The binder covers a mostly helical surface of a DUF4911 domain-containing protein from Negativicutes, where acidic and hydrophobic side chains lie together beside a loop near the C-terminus. The binder is an antibody Fv. All structures and binding effects described here come from calculation rather than experiment, and may be mistaken.

The target sequence is: MNEIIKLKISPKNINFFNRIMEGYEYLGVVTTLDKNAGILIISTTKDFYEDVLGIVENMPIPVIRIKSS

The starting design is: VH: QVQLVQSGAEVKKPGSSVKVSCKASGGTSRSLIISWVRQAPGQGLEWMGRIIPIVDLTNYAQKFQGRVTITADKSTSTAYMELSSLRSEDTAVYYCARITYDLDSNEFVNYMNVWGQGTAVTVSS VL: DIQMTQSPSSLSASVGDRVTITCRASQSINKALSWYQQKPGKAPKLLIYAASNLQSGVPSRFSGSGSGTDFTLTITSLQPEDFATYYCQQSLGKTYTFGQGTKVEIK

In silico complex, binder last:
Amino acid sequence: MNEIIKLKISPKNINFFNRIMEGYEYLGVVTTLDKNAGILIISTTKDFYEDVLGIVENMPIPVIRIKSS
Amino acid sequence: QVQLVQSGAEVKKPGSSVKVSCKASGGTSRSLIISWVRQAPGQGLEWMGRIIPIVDLTNYAQKFQGRVTITADKSTSTAYMELSSLRSEDTAVYYCARITYDLDSNEFVNYMNVWGQGTAVTVSS
Amino acid sequence: DIQMTQSPSSLSASVGDRVTITCRASQSINKALSWYQQKPGKAPKLLIYAASNLQSGVPSRFSGSGSGTDFTLTITSLQPEDFATYYCQQSLGKTYTFGQGTKVEIK
């Protein structure tokens, strides 16, 4: 099953965010939906979903969780 | 239906260390994000720290930074809390609790809905 | 660490009374606020999460409200089994904090 976490970050931080998440590629894969608005998704599984939320919440940059439509 | 079972009561001398275990069983999620919370006799709840075991990420309350170490063994689904340089003020019941994230929120909402039974630690000479 | 100030520290009330407990955060925590009930000798029990969401199995006489810095737990018809100490807890960010607790005594 494929779980989606939708996020908003400052566009200036997208490269940093992607570099951090590459280190956790086994937990989830990042897709940039809108580079200018800073809209990203993380595709993960139900087994790792809570761990990914915890990791993202602990990032040293502001991250806003937005509701998936 | 996750259950948390903690190790038994301990009596310790000042200056020593205590290590309390918290074993998780049951449930359908592989996530084991564990908080540690203590309560001295007649006092309120005091959050100590937590661990995200899959990436070995820990955060500690400022008060306990430098004295507390939280670890986990994923193969046994067990978290540990070790408190060093014990003082009589560390006499308390120590709880573990699982952190659950709200899956449909537009925020990073979490809560502790599953708690261990508590481990009494007495520090006396 | 974000400070949580809970009030009152204790109260006495009769069965059937409406009880209100408040909690104030030292900075905005949006809705990252939970309420717990603890009876003597027992682990805490989750009542409310995300400020207003009732945990499964918790009686409907319990409700929560608030956002930002000011939060309220309400018991609309106090029962004898509601004798307990109540704690708010913020979970915004990397460290969590409990309020000091409110002891509710049945008159």

Numbering is sequential along each chain. Binder residues are marked VH or VL, and unmarked residues belong to the target. Initially, VH CDR2 rests on the helices, while VH CDR3 reaches from Glu50 and Glu57 to the loop around Arg65. Each round edits the parent sequence, the best design so far, and is compared with it.

Round 1 puts arginine in place of VH Thr100, which grazes Glu50, and serine in place of VH Glu107, which has a backbone hydrogen bond with Arg65. The predicted effect is positive, and both edits enter the parent sequence. The arginine forms a salt bridge with Glu50, and the serine keeps the backbone bond. VH Arg50 also trades a hydrogen bond to Asn58 for a salt bridge with Glu57. Better charge pairing with the acidic helix plausibly contributes, although neither edit is tested alone.

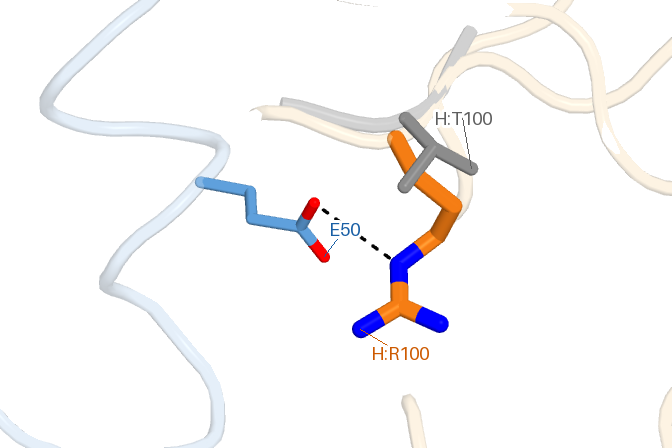
Arginine in place of VH Thr100 beside Glu50, with the old side chain gray, the new one orange and the target blue. In every panel, a dashed line is a polar contact in that particular model; the description keeps to bonds found in a majority of the models.

Round 2 has lysine in place of VH Arg98, now only brushing Glu50, and asparagine in place of VH Tyr101. The tyrosine lies against Glu50, Leu53, Gly54 and Glu57, hydrogen-bonding to Glu57 and, through the backbone, to Glu50. This variant is predicted to bind much more weakly, and no reliable binding mode emerges. The likelier cause is that asparagine cannot cover the helix as a broad aromatic ring does.

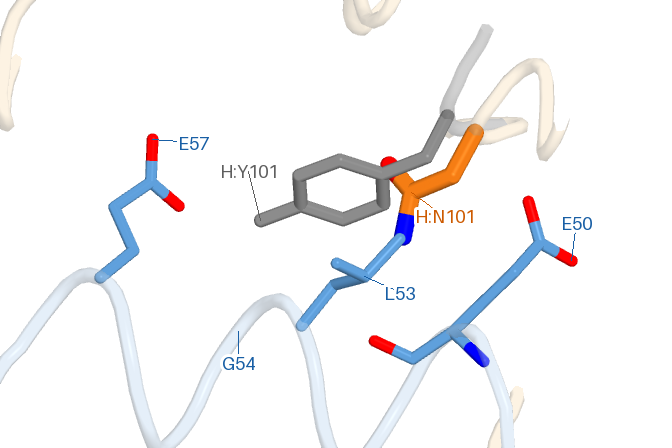
Asparagine in place of VH Tyr101, overlaid on the parent pose with Glu50, Leu53, Gly54 and Glu57.

Round 3 introduces asparagine in place of VH Arg50, the partner of Glu57, and tyrosine in place of both VH Asn59, which hydrogen-bonds to Asn58, and VL Gly93, which skims Glu57. The calculation disfavors the combination. VH Tyr59 leans on Asn58 and VL Tyr93 hardly reaches Glu57, while VH Asn50 makes no lasting contact. The added packing probably fails to repay the lost salt bridge and hydrogen bond.

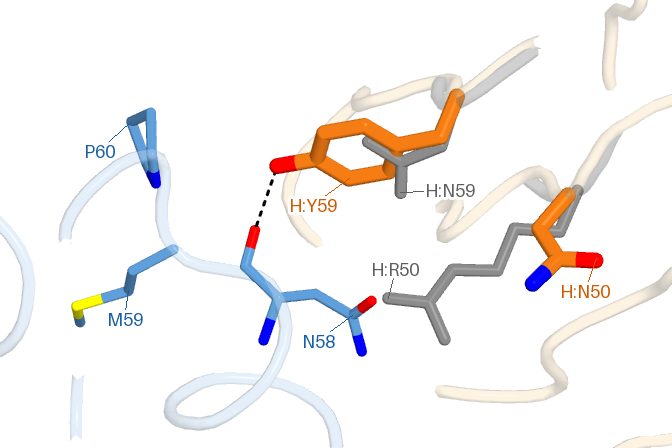
Tyrosine in place of VH Asn59 and asparagine in place of VH Arg50 near Asn58, Met59 and Pro60, with the parent overlaid on the new pose.

Round 4 restores threonine in place of VH Arg100, paired with Glu50, and glutamate in place of VH Ser107, backbone-bonded to Arg65. It adds glycine in place of VL Lys94, which rests on Asn58. Predicted binding is essentially unchanged, and the parent sequence stays. The salt bridge goes and the backbone bond persists, while VH Ser29 gains a hydrogen bond to Glu50 and the glycine just reaches Glu57. Removing the lysine may offset the reversal of round 1, and VH Arg100 appears dispensable in this setting.

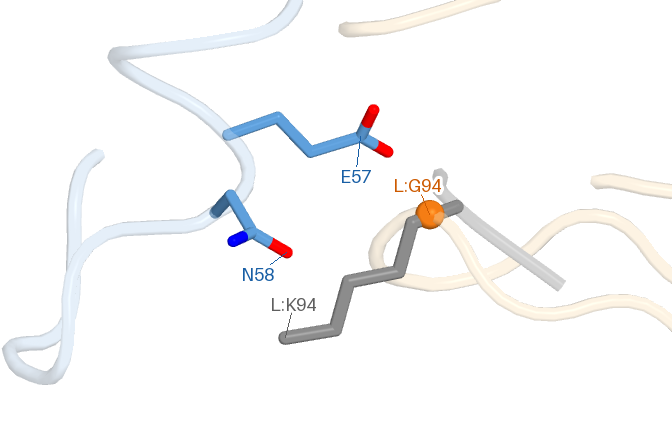
Glycine in place of VL Lys94, near Glu57 and Asn58.

Round 5 tries glutamate in place of VH Arg50, leucine in place of VH Tyr101 and proline in place of VL Gly93. All three old residues meet Glu57, through a salt bridge, a hydrogen bond and a glancing contact respectively, and the tyrosine also covers the adjacent helix. The edits are predicted to impair binding severely, leaving the complex poorly defined. Glutamate would face a like charge, and leucine lacks both ring and hydroxyl, so either could be responsible.

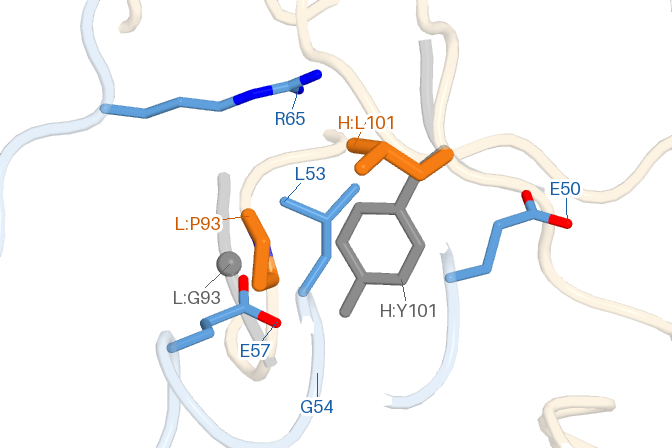
Leucine in place of VH Tyr101 and proline in place of VL Gly93, overlaid on the parent pose with Glu50, Leu53, Gly54, Glu57 and Arg65.

Round 6 sets serine in place of VH Asp102 and isoleucine in place of VH Leu103. Both old residues make backbone bonds with Arg65, and the leucine also contacts Tyr49. Glycine goes in place of VH Asn110, at the edge of Glu57. The predicted effect is strongly negative, with no dependable placement on the target. Backbone bonds need precise geometry, which branching near the main chain or added flexibility could disturb.

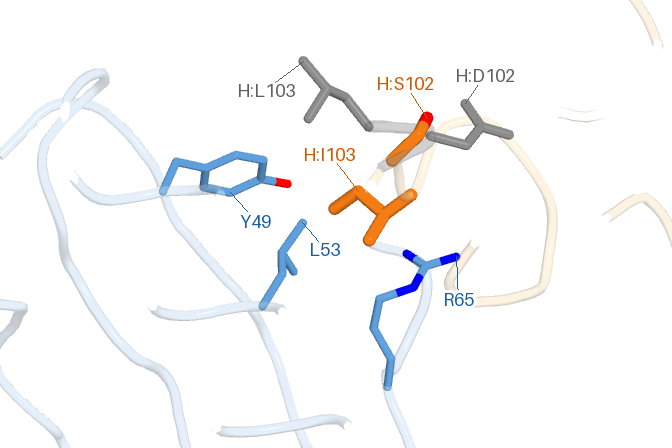
Isoleucine in place of VH Leu103 and serine in place of VH Asp102, with Tyr49, Leu53 and Arg65.

Round 7 brings aspartate in place of VH Ile99, arginine in place of VH Ser105 and serine in place of VH Asn106. The old residues lightly touch Glu50, Arg65, and both Arg65 and Lys67, respectively. The variant is strongly disfavored by the calculation and finds no convincing pose. Such slight contacts explain little, but aspartate near Glu50 and arginine near Arg65 could each cause repulsion.

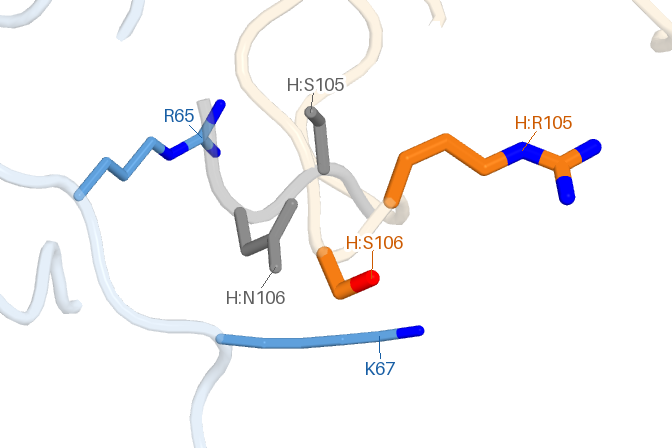
Arginine in place of VH Ser105 and serine in place of VH Asn106, overlaid on the parent pose with Arg65 and Lys67.

Round 8 combines valine in place of VH Leu103, which contacts Tyr49 and Arg65, tyrosine in place of VH Asp104, which grazes Lys67, and glutamate in place of VL Lys94, which lies on Asn58. Together they are predicted to weaken binding greatly, and the binder's position becomes uncertain. Valine branches like the isoleucine of round 6 and may strain the loop, though removing an acid near Lys67 or adding one near Glu57 could matter as much.

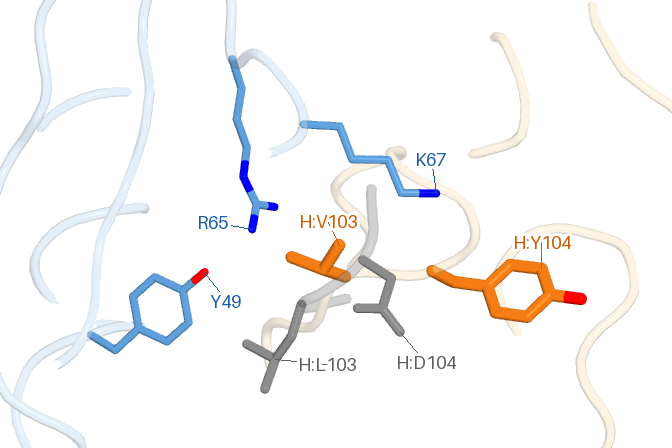
Valine in place of VH Leu103 and tyrosine in place of VH Asp104, overlaid on the parent pose with Tyr49, Arg65 and Lys67.

Round 9 uses arginine in place of VH Leu103, which contacts Tyr49 and Arg65, aspartate in place of VH Asn106, which brushes Arg65 and Lys67, and leucine in place of VL Lys94, against Asn58. This design is predicted to bind more tightly and becomes the parent sequence. The leucine nestles against both Glu57 and Asn58. The arginine lightly touches Glu3, Tyr49 and Arg65, and the aspartate skirts Arg65, Ile66 and Lys67. Wider packing and complementary charges may share the credit.

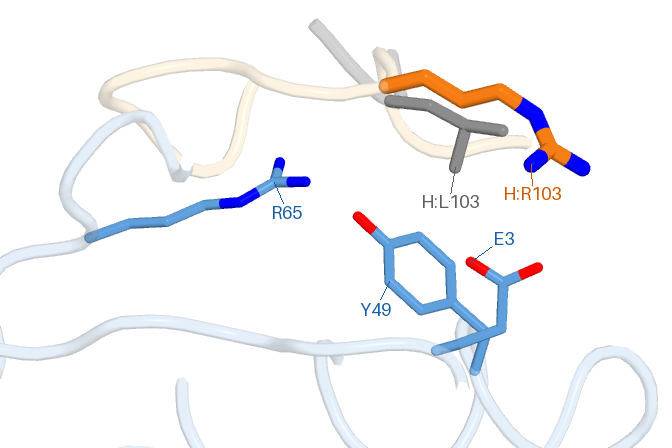
Arginine in place of VH Leu103, with Glu3, Tyr49 and Arg65.

Round 10 has methionine in place of VH Ile99, marginally touching Glu50, lysine in place of VH Asp102, backbone-bonded to Arg65, and leucine in place of VH Phe108. The phenylalanine sits among Leu53, Val56, Glu57, Val63 and Arg65. The predicted effect is sharply negative, and no trustworthy pose results. Leucine may underfill this largely hydrophobic site, and lysine brings a positive charge toward Arg65.

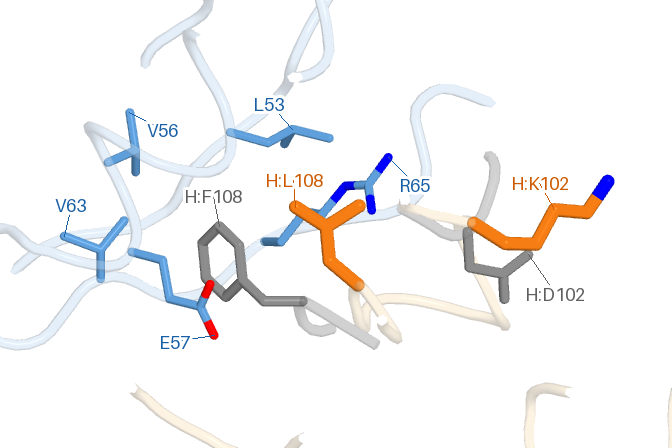
Leucine in place of VH Phe108 and lysine in place of VH Asp102, overlaid on the parent pose with Leu53, Val56, Glu57, Val63 and Arg65.

Round 11 puts isoleucine in place of VH Val109, glycine in place of VL Asn30 and serine in place of VL Thr95. None of the old residues consistently touches the target. The edits are predicted to improve binding and join the parent sequence. The new residues make no regular contact either, so the contacts leave the gain unexplained; an effect on loop shape is possible.

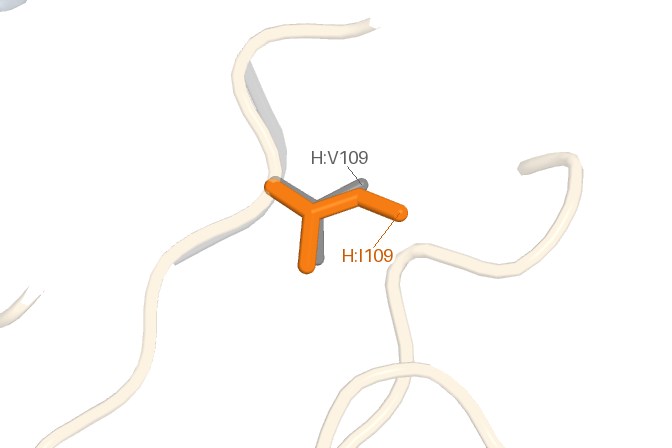
Isoleucine in place of VH Val109, with no target residue close enough to draw.

Round 12 tries phenylalanine in place of VH Ile54, which lies on Leu27 and Asp51, and tyrosine in place of VH Ser107, backbone-bonded to Arg65. Lysine goes in place of VH Arg103, which now pairs with Glu3 and rests on Tyr49. The variant is predicted to bind more weakly. The phenylalanine meets Tyr26, Leu27 and Phe48, and the tyrosine keeps the backbone bond. The lysine makes backbone bonds with Tyr49 and Arg65 but no salt bridge with Glu3, a loss that may outweigh the new aromatic contacts.

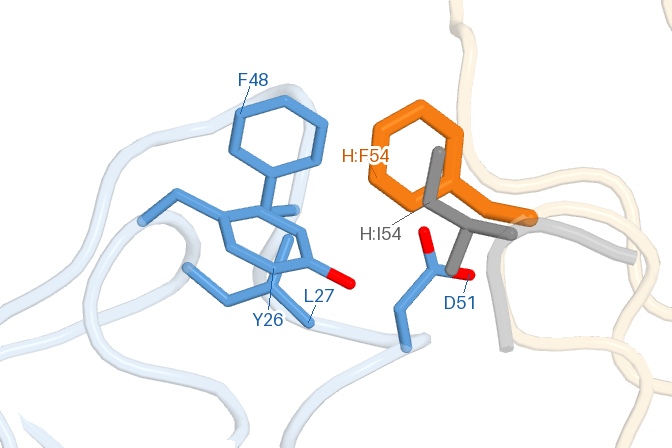
Phenylalanine in place of VH Ile54, with Tyr26, Leu27, Phe48 and Asp51.

Round 13 introduces asparagine in place of VH Arg50, paired with Glu57, tyrosine in place of VH Asp106, which skirts Arg65 through Lys67, and arginine in place of VH Asn110, just touching Glu57. The predicted effect is negative. The tyrosine lies against Ile66 and Lys67, and the new arginine takes over the salt bridge with Glu57. However, VH Asn50 is again disengaged, and VH Asp104 loses bonds to Tyr49 and the Ser68 backbone. With round 3, this suggests that arginine at VH 50 is hard to replace, though it is never edited alone.

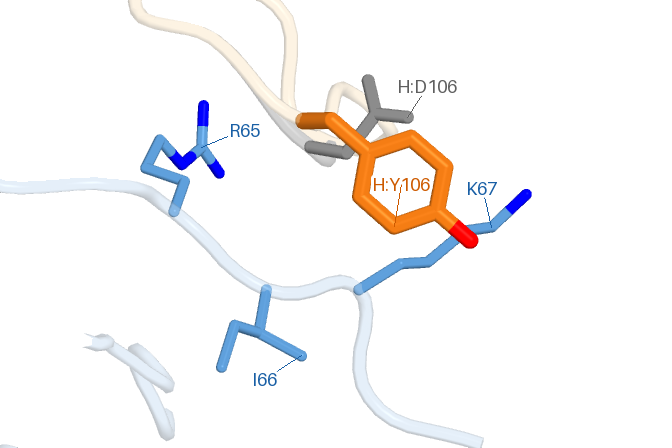
Tyrosine in place of VH Asp106, with Arg65, Ile66 and Lys67.

Round 14 sets threonine in place of VH Tyr101, which spans Glu50, Leu53, Gly54 and Glu57, glycine in place of VH Asp104, hydrogen-bonded to Tyr49 and Ser68, and serine in place of VL Gly93, which skims Glu57. These edits are predicted to impair binding substantially. The threonine holds only Glu57, the other two positions lose contact, and the binder shifts. VH Arg30 moves from Asp47 to Asp51, and VH Arg50 releases Glu57. Losing two anchors together probably unseats CDR3.

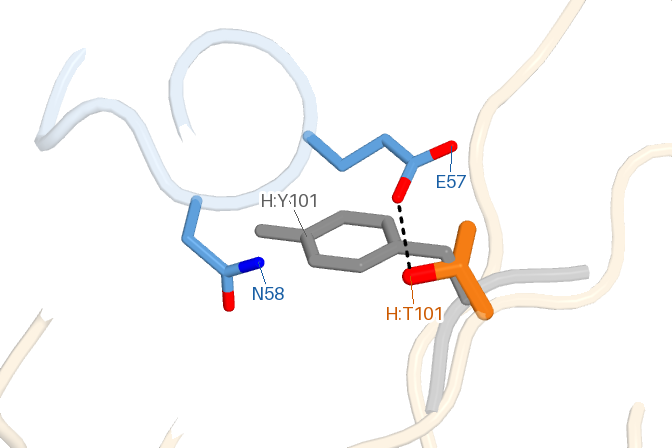
Threonine in place of VH Tyr101 near Glu57 and Asn58, with the parent overlaid on the new pose.

Round 15 has lysine in place of VH Ile54, which lies on Leu27 and Asp51, and threonine in place of VL Gly93, at the edge of Glu57. The pair is disfavored by the calculation. The lysine contacts Phe48 and forms a salt bridge with Asp51, but leaves Leu27, and the threonine makes no persistent contact. VH Ser31 loses its bond to Asp51, and VH Arg30 its salt bridge with Asp47. The new charge pair seems to displace existing interactions rather than add to them.

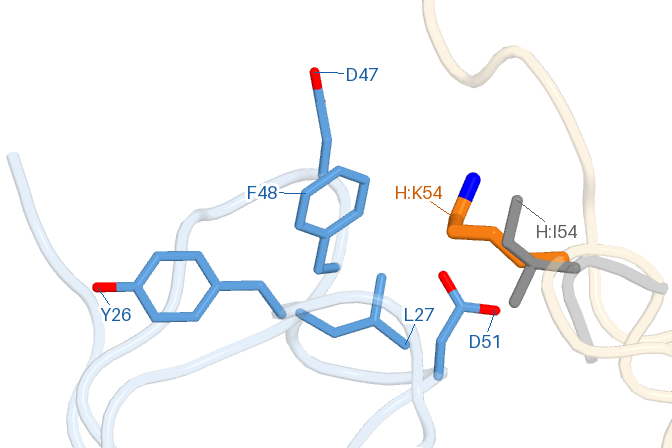
Lysine in place of VH Ile54, with Tyr26, Leu27, Asp47, Phe48 and Asp51.

The best design is that of round 11, which also carries the edits of rounds 1 and 9. It is predicted to bind far more tightly than the starting design, with a confidently modelled interface.

Its sequence is: VH: QVQLVQSGAEVKKPGSSVKVSCKASGGTSRSLIISWVRQAPGQGLEWMGRIIPIVDLTNYAQKFQGRVTITADKSTSTAYMELSSLRSEDTAVYYCARIRYDRDSDSFINYMNVWGQGTAVTVSS VL: DIQMTQSPSSLSASVGDRVTITCRASQSIGKALSWYQQKPGKAPKLLIYAASNLQSGVPSRFSGSGSGTDFTLTITSLQPEDFATYYCQQSLGLSYTFGQGTKVEIK

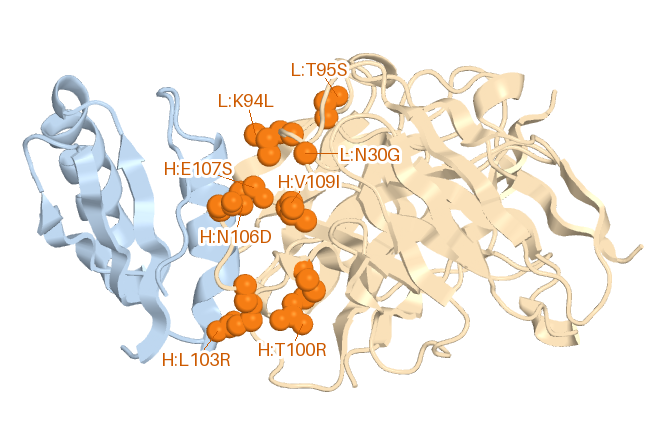
The final complex, with the target pale blue, the binder pale orange and side chains that differ from the start as orange spheres.

The predictions favor a binder built around two aromatic residues: VH Tyr101 across the helix from Glu50 to Glu57, and VH Phe108 against Leu53, Val56 and Val63. Around them, arginines at VH 30, 50 and 103 meet Asp47, Glu57 and Glu3, and those at VH 98 and 100 meet Glu50. The tip of VH CDR3 should preserve its backbone bonds with Arg65, with aspartate at VH 102, 104 and 106 near the basic loop. Aliphatic side chains suit VH 54 and 55, over Leu27, Tyr24 and Ile55, and VL 94, against Glu57 and Asn58.

Since edits come in groups, these preferences remain inferences. The calculations argue against shrinking either aromatic anchor, removing VH Arg50, placing valine or isoleucine at VH 103, or replacing VL Gly93. They also disfavor acids facing the acidic helix, bases crowding Arg65, and new contacts that cost established ones.